# Reading a nanobody interface on a STAS domain, one side chain at a time

The target is a STAS domain-containing protein from Pseudoalteromonas, or possibly one domain of it: MKFKAHGLWRVHIENTTIYVALKGGFNREGVIDFQSDIIKRVMSEPTPCDSAVLNLSEFEMGTPDSLEATKEYFEGVKQRGYKWVDYIGVNPIAQYNLKQLWQGAKTEICFYPDEQAYIDAKPEHIKPLTELSQIRFEHPH

The starting binder is a nanobody: QLQLVESGGGLVQAGGSMRLSCAASRNIAYFAVGWHRQAPGKQRELVAKIMYSVTIYADSVKGRFTISRDNTKNTVYLQMNSLKVEDTAVYYCAAFNFKERKTYWGQGTQVTVSS

In silico complex, binder last:
């Protein structure tokens, strides 16, 4: 018997950058659904993504088995050749955990305390983040 | 660096079935691999794509075609059922290497569906 999947996200792709916001807590089923949706969206682009912006300011820690699913996901993610990934709204404990997950990859990882700090530093992302904010959080499976 | 060889094409009657194979010269487990087709006088279009266990299909083939792979053989398959005359095309295998940001193409295999 599978448990009901938990977790919400919204996604916008512009050029070769994928913009994602996560909301709420994720269980294992939710992580798997999120992974599948992201892969499907990336596969549908004419030019594969090489960078990501992840807003985790509304994200809540998931169940213990969601961490296992997250580790499995990262084994594949490290093979996708992302040049850089920018994280928004990640507390220091989660920053440490994300750095450990990215160990061994050549991907440049940066952290910003909130969206305002991010767009102040990188104003080129204002437009796509505005587009993202207009998309409803949902579980699209 | 990577060679893709399609096989399994040919002539088939409408309503029939056919399976295409795309054999890769090396491991493609982390590649995005797909089938495209090009009918005479038309642009090449995506038919199906697979990455890990996730698949996508063109609307025109959903429910009739199935993409799958066997990583132990470095091979990707396209099972085509309920074939229609409009499925007639040259079918190409394509594999995208994310680390190189490069697409590799096969030479194509002809599929002809007769009424």
């Amino acid at each position: 018997m599978k448990f009901k999947a938990h977790g919400l996200w919204r996604v916008h792709i512009e050029n070769t950058t994928i913009y994602v916001a996560l909301k709420g807590g994720f269980n294992r089923e939710g992580v798997i659904d999120f992974q599948s949706d992201i892969i499907k969206r990336v596969m549908s682009e004419p030019t594969p993504c090489d960078s990501a912006v992840l807003n985790l300011s509304e994200f809540e820690m998931g169940t213990p088995d969601s961490l296992e699913a997250t580790k499995e996901y990262f084994e594949g993610v490290k093979q996708r050749g992302y040049k850089w990934v920018d994280y928004i709204g990640v507390n220091p404990i989660a920053q440490y955990n994300l750095k450990q997950l990215w160990q061994g990859a050549k991907t440049e990882i940066c952290f910003y305390p909130d969206e305002q700090a991010y767009i102040d530093a990188k104003p080129e992302h204002i437009k796509p983040l505005t587009e993202l904010s207009q998309i409803r959080f949902e579980h699209p499976h | 660096q990577l060679q893709l060889v399609e096989s399994g094409g040919g002539l088939v009657q409408a309503g029939g079935s056919m399976r295409l194979s795309c054999a890769a010269s090396r491991n493609i487990a982390y590649f995005a691999v797909g089938w495209h087709r090009q009918a005479p006088g038309k642009q090449r279009e995506l038919v199906a794509k697979i990455m890990y266990s996730v698949t996508i299909y063109a609307d025109s083939v959903k429910g009739r075609f199935t993409i799958s792979r066997d990583n132990t053989k470095n091979t990707v398959y396209l099972q085509m059922n309920s074939l229609k005359v409009e499925d007639t095309a040259v079918y190409y295998c394509a594999a995208f290497n994310f680390k190189e940001r490069k697409t590799y193409w096969g030479q194509g295999t002809q599929v002809t569906v007769s009424s």

The site has a largely hydrophobic helical patch, made of target Ile39, Val42 and Met43. Beside it lie a loop carrying Pro48, Cys49 and Asp50, and another helical stretch with Gly76, Gln79 and Arg80. The nanobody meets this surface with its three binding loops, CDR1, CDR2 and CDR3. Numbering runs sequentially along each chain and follows no antibody scheme.

All structures and outcomes here come from computation, with nothing measured at the bench. Each mutant is compared with the reference, meaning the best design so far.

## 1. What does R101F do in CDR3?

The modelled interface deteriorates sharply. Binder Arg101 hydrogen-bonds to the backbone of target Pro48, Cys49 and Arg80, and rests against Asp50. A phenylalanine side chain cannot donate such bonds, and this mutant has no reliable placement on the target.

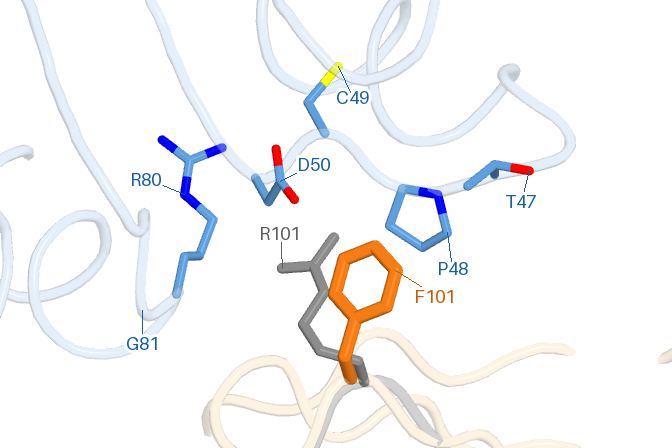
R101F near target Pro48, Cys49, Asp50 and Arg80, with the old side chain in gray, the new one in orange and target residues in blue. The close-ups each come from a single predicted structure, whose polar contacts are dashed; the text goes by what most predictions agree on, which may be fewer bonds.

## 2. How does a flexible side chain fare in R101M?

This mutant is predicted to bind far worse. Methionine is long and pliable, but lacks the charged, hydrogen-bonding tip that arginine offers the target backbone. The binding arrangement again becomes uncertain, suggesting that a long side chain is not enough.

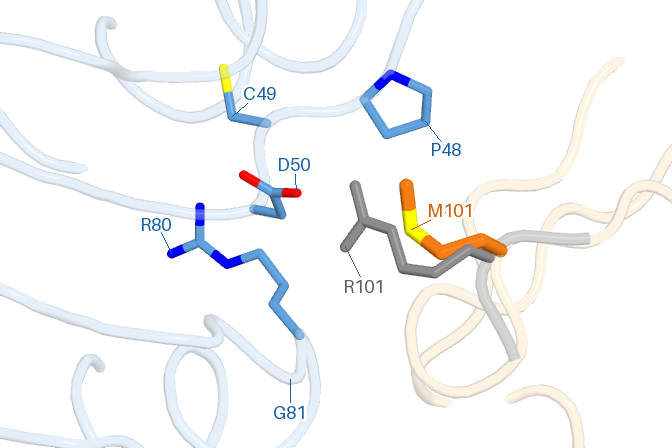
R101M beside target Pro48, Cys49, Asp50 and Arg80.

## 3. What about a polar side chain, with R101N?

The modelled interaction gets much weaker, and no trustworthy complex emerges. Asparagine can donate hydrogen bonds, but it is neutral and probably too short to span the backbone groups that arginine reaches. The reference keeps Arg101.

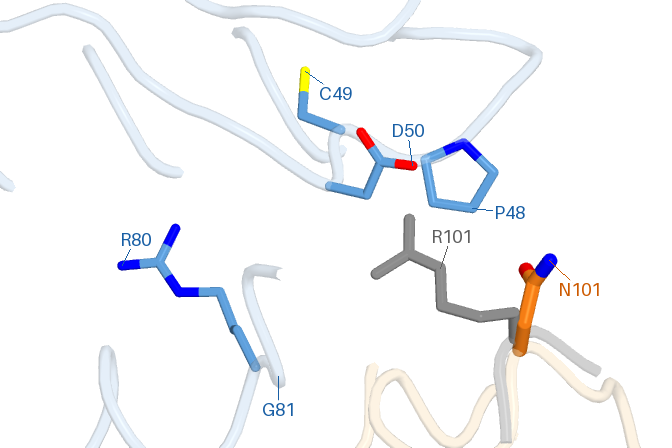
R101N with target Pro48, Cys49, Asp50 and Arg80.

## 4. What does the added hydroxyl of F96Y change?

Predicted binding stays about the same. In CDR3, binder Phe96 lies against target Pro48, a common pairing of aromatic ring and proline. Tyrosine makes the same contact and gains no partner, so Phe96 stays.

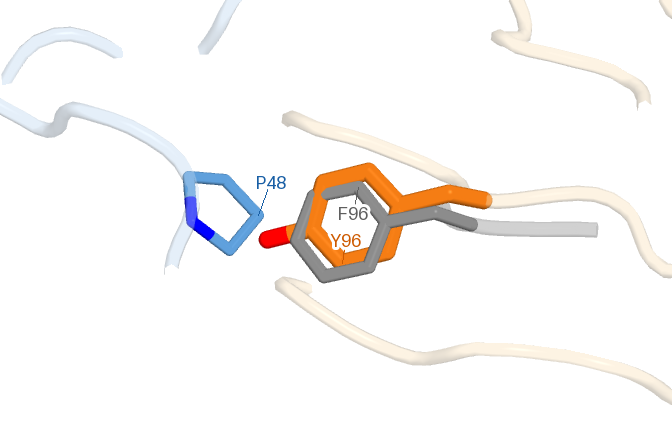
F96Y next to target Pro48.

## 5. What happens when A32L enlarges a CDR1 side chain?

The modelled interface improves. Binder Ala32 has no consistent contact with the target, whereas leucine reaches target Met43. The gain plausibly comes from covering more of that hydrophobic side chain, which CDR2 already touches. This mutant becomes the reference.

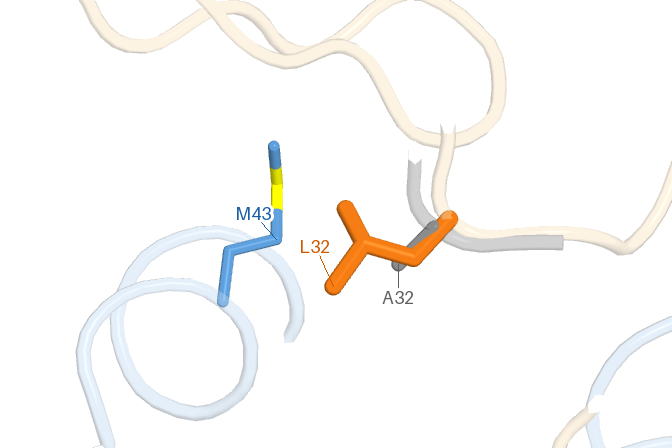
A32L beside target Met43.

## 6. How does trading a ring for an amide go in F96N?

Binding is predicted to be far worse. Binder Asn96 does not hold the contact that phenylalanine makes with target Pro48. Hydrogen bonds also disappear elsewhere: from binder Lys99 to target Gln79, and from binder Arg101 to the backbone of target Cys49 and Arg80. The ring therefore seems to help position the rest of CDR3, and it is retained.

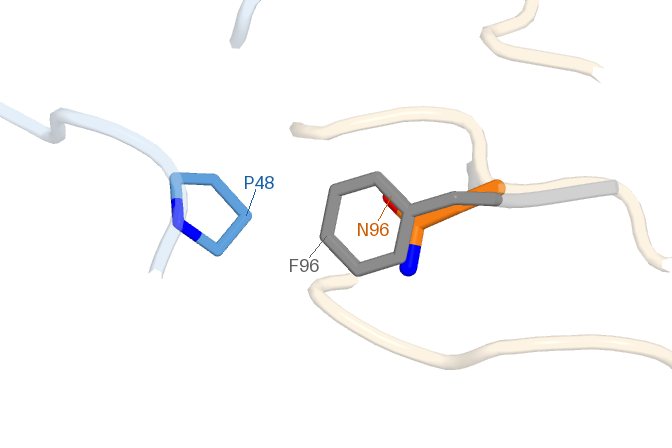
F96N with target Pro48.

## 7. What does M51L do in CDR2?

The modelled interaction is essentially unchanged. Binder Met51 touches target Ile39, Met43 and Arg80, while the shorter, branched leucine keeps only Ile39 and Met43. Those hydrophobic contacts may be the main job of this position. Met51 remains in the reference.

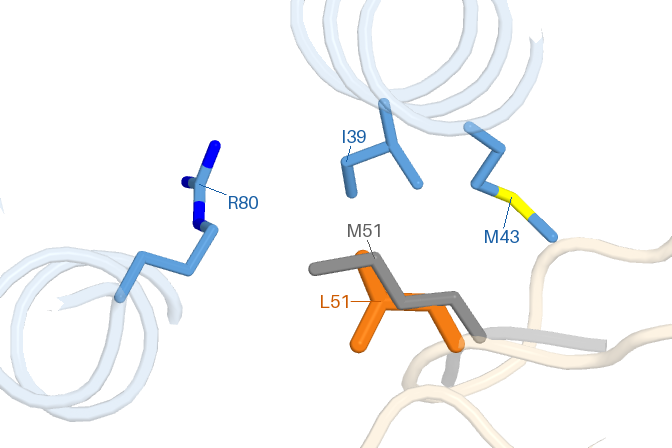
M51L among target Ile39, Met43 and Arg80.

## 8. How does an aromatic ring fare in L32Y?

The modelled interface deteriorates. Binder Leu32 touches only target Met43, and tyrosine adds Val42 and Pro48. However, binder Met51 loses target Met43, and binder Arg101 loses both its hydrogen bond to the target Cys49 backbone and its contact with Asp50. The bulky ring appears to gain contacts by displacing more useful ones, so Leu32 stays.

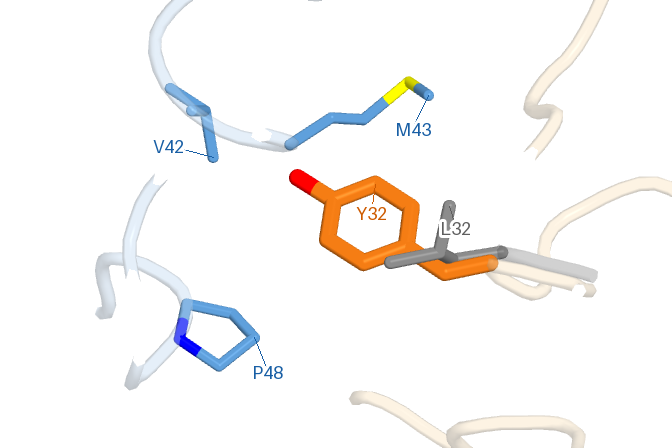
L32Y near target Val42, Met43 and Pro48.

## 9. What follows when K99L removes a charge from CDR3?

The mutant is predicted to bind better. Binder Lys99 both touches target Gln79 and hydrogen-bonds to it, and leucine keeps the contact without the bond. A hydrogen bond in competition with water can be worth little, and leucine may be easier to bury than a charge close to target Arg80. Leu99 joins Leu32 in the reference.

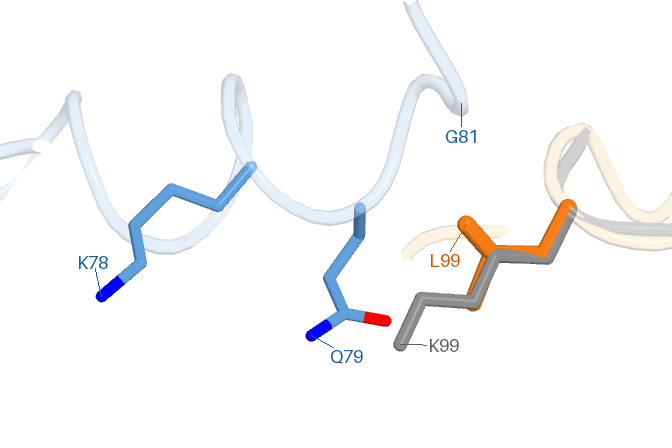
K99L alongside target Lys78, Gln79 and Gly81.

## 10. What is the effect of F98Y, one position away?

The modelled interaction gets stronger. In the current reference, binder Phe98 sits against target Val42, Pro48 and Arg80, and tyrosine has exactly the same partners. The contacts do not explain the gain. Tyr98 is carried forward.

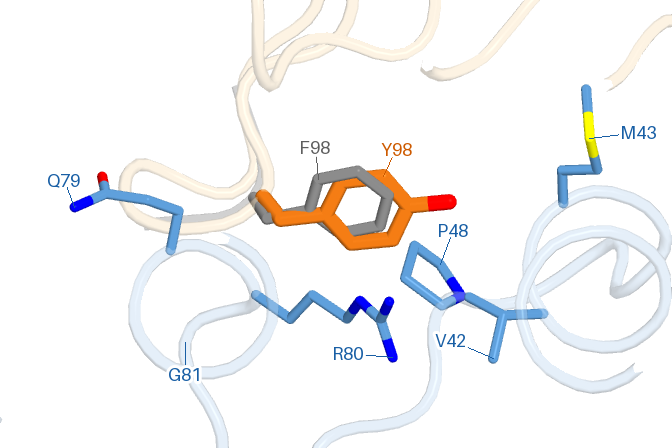
F98Y with target residues including Val42, Pro48 and Arg80.

## 11. How does F96Y behave in the updated reference?

The modelled interface is about as good as before. Either ring at binder position 96 rests on target Pro48, and the edits at positions 32, 98 and 99 give the hydroxyl no evident role. Phe96 is kept.

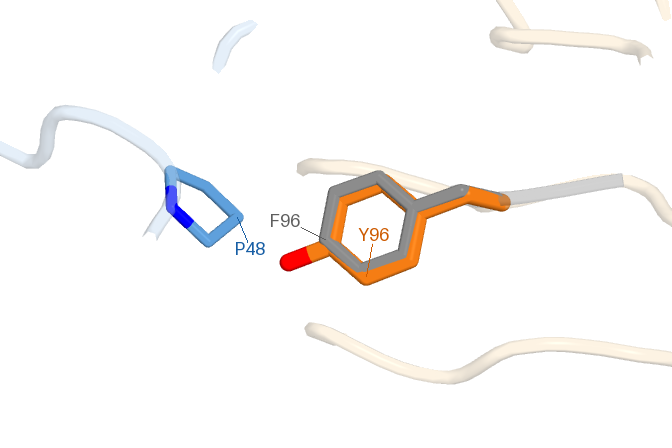
F96Y shown beside target Pro48.

## 12. What happens when Y52F takes a hydroxyl out of CDR2?

Predicted binding hardly moves. Binder Tyr52 touches target Ile39 and hydrogen-bonds to the backbone of Gly76. Phenylalanine loses the bond but lies against both residues, so the bond seems either dispensable or offset by packing. The edit is not adopted.

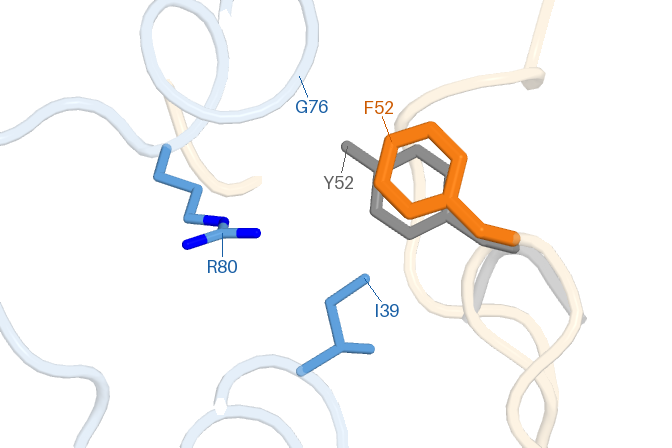
Y52F near target Ile39, Gly76 and Arg80.

## 13. What does the extra carbon of V54I do?

The modelled interaction holds roughly steady. Binder Val54, in CDR2, already meets target Ser36, Ile39, Lys40 and Met43 along the helix. Isoleucine fits against the same residues and reaches no new ones. Val54 stays.

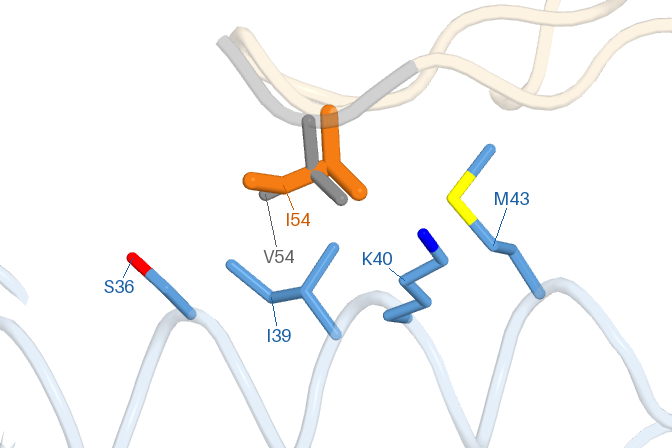
V54I with target Ser36, Ile39, Lys40 and Met43.

## 14. How does a negative charge fare in Y52E?

The modelled interface improves. Binder Glu52 gives up tyrosine's hydrogen bond to the target Gly76 backbone, keeps the Ile39 contact and forms a salt bridge with target Arg80. Since phenylalanine also drops that hydrogen bond with little effect, the new charge pair is the likely source of the gain. Glu52 enters the reference.

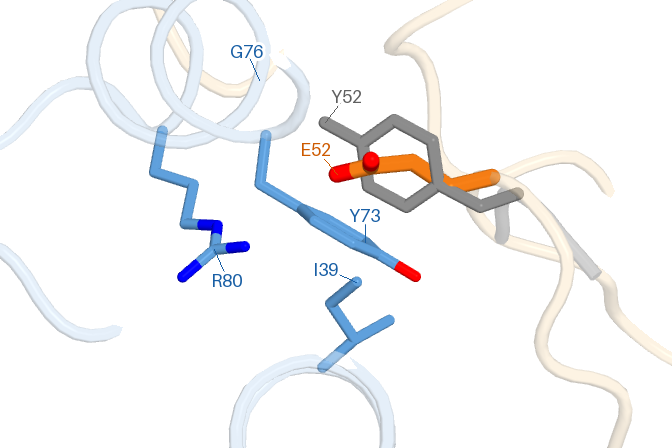
Y52E among target Ile39, Tyr73, Gly76 and Arg80.

## 15. What does a negative charge do in CDR3, with N97D?

The mutant is predicted to bind about as well as the reference. Neither asparagine nor aspartate at binder position 97 makes a lasting contact with the target, so the charge has no obvious partner. Asn97 remains.

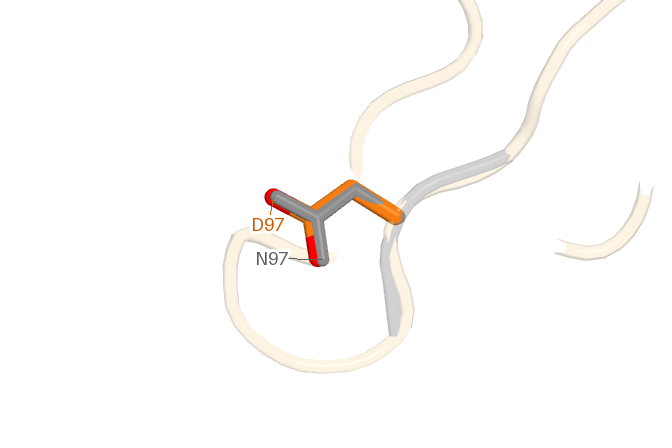
N97D, with no target residue close enough to be drawn.

## 16. What comes of moving a side-chain branch with I56L?

The modelled interface shows no appreciable change. At this CDR2 position, both isoleucine and leucine touch target Lys40 and Met43, which suggests that either shape supplies adequate hydrophobic cover. The reference keeps Ile56.

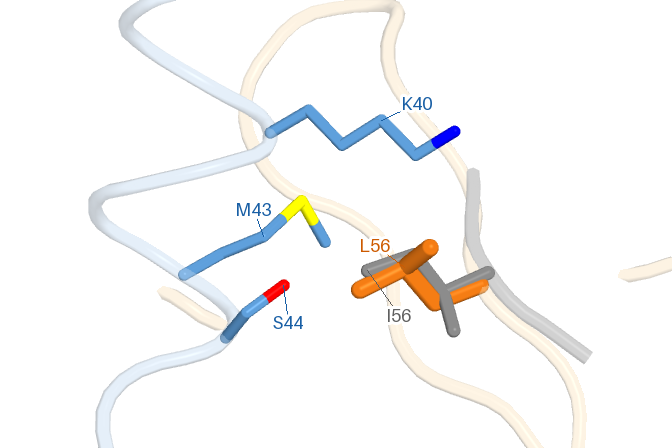
I56L beside target Lys40, Met43 and Ser44.

## The best design in the series

The top-ranked nanobody carries A32L/Y52E/F98Y/K99L. It is predicted to bind far better than the starting design, and its interface is modelled with confidence.

Its sequence is: QLQLVESGGGLVQAGGSMRLSCAASRNIAYFLVGWHRQAPGKQRELVAKIMESVTIYADSVKGRFTISRDNTKNTVYLQMNSLKVEDTAVYYCAAFNYLERKTYWGQGTQVTVSS

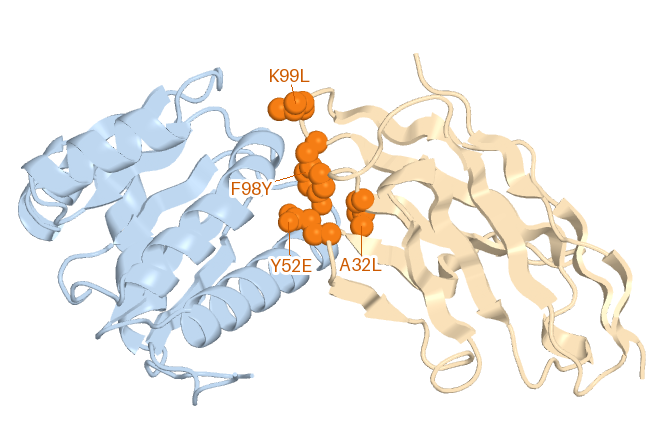
The whole final complex, with the target in pale blue, the binder in pale orange and the side chains that differ from the start as orange spheres.

## What this target wants from a binder

In CDR3, the predictions favor arginine at position 101 and an aromatic ring at 96. In the final model, binder Arg101 hydrogen-bonds to the backbone of target Pro48, Cys49 and Gly81. Phenylalanine and tyrosine serve about equally at 96, facing target Pro48. Nearby, tyrosine is preferred to phenylalanine at binder position 98, and leucine to lysine at 99.

Around target Met43, the models favor medium-sized hydrophobic side chains. Leucine is the best of those tried at binder position 32, while 51, 54 and 56 each tolerate a similar hydrophobic replacement. At binder position 52 the preference is for glutamate, paired with target Arg80. Binder Tyr30 and Lys49 also contact the target, but no mutant tests them.

The predictions argue against replacing binder Arg101, putting a small polar residue at 96, or crowding position 32 with tyrosine. They also suggest that an added charge helps when it has a partner, and that new contacts are worth having only if the important ones around them survive.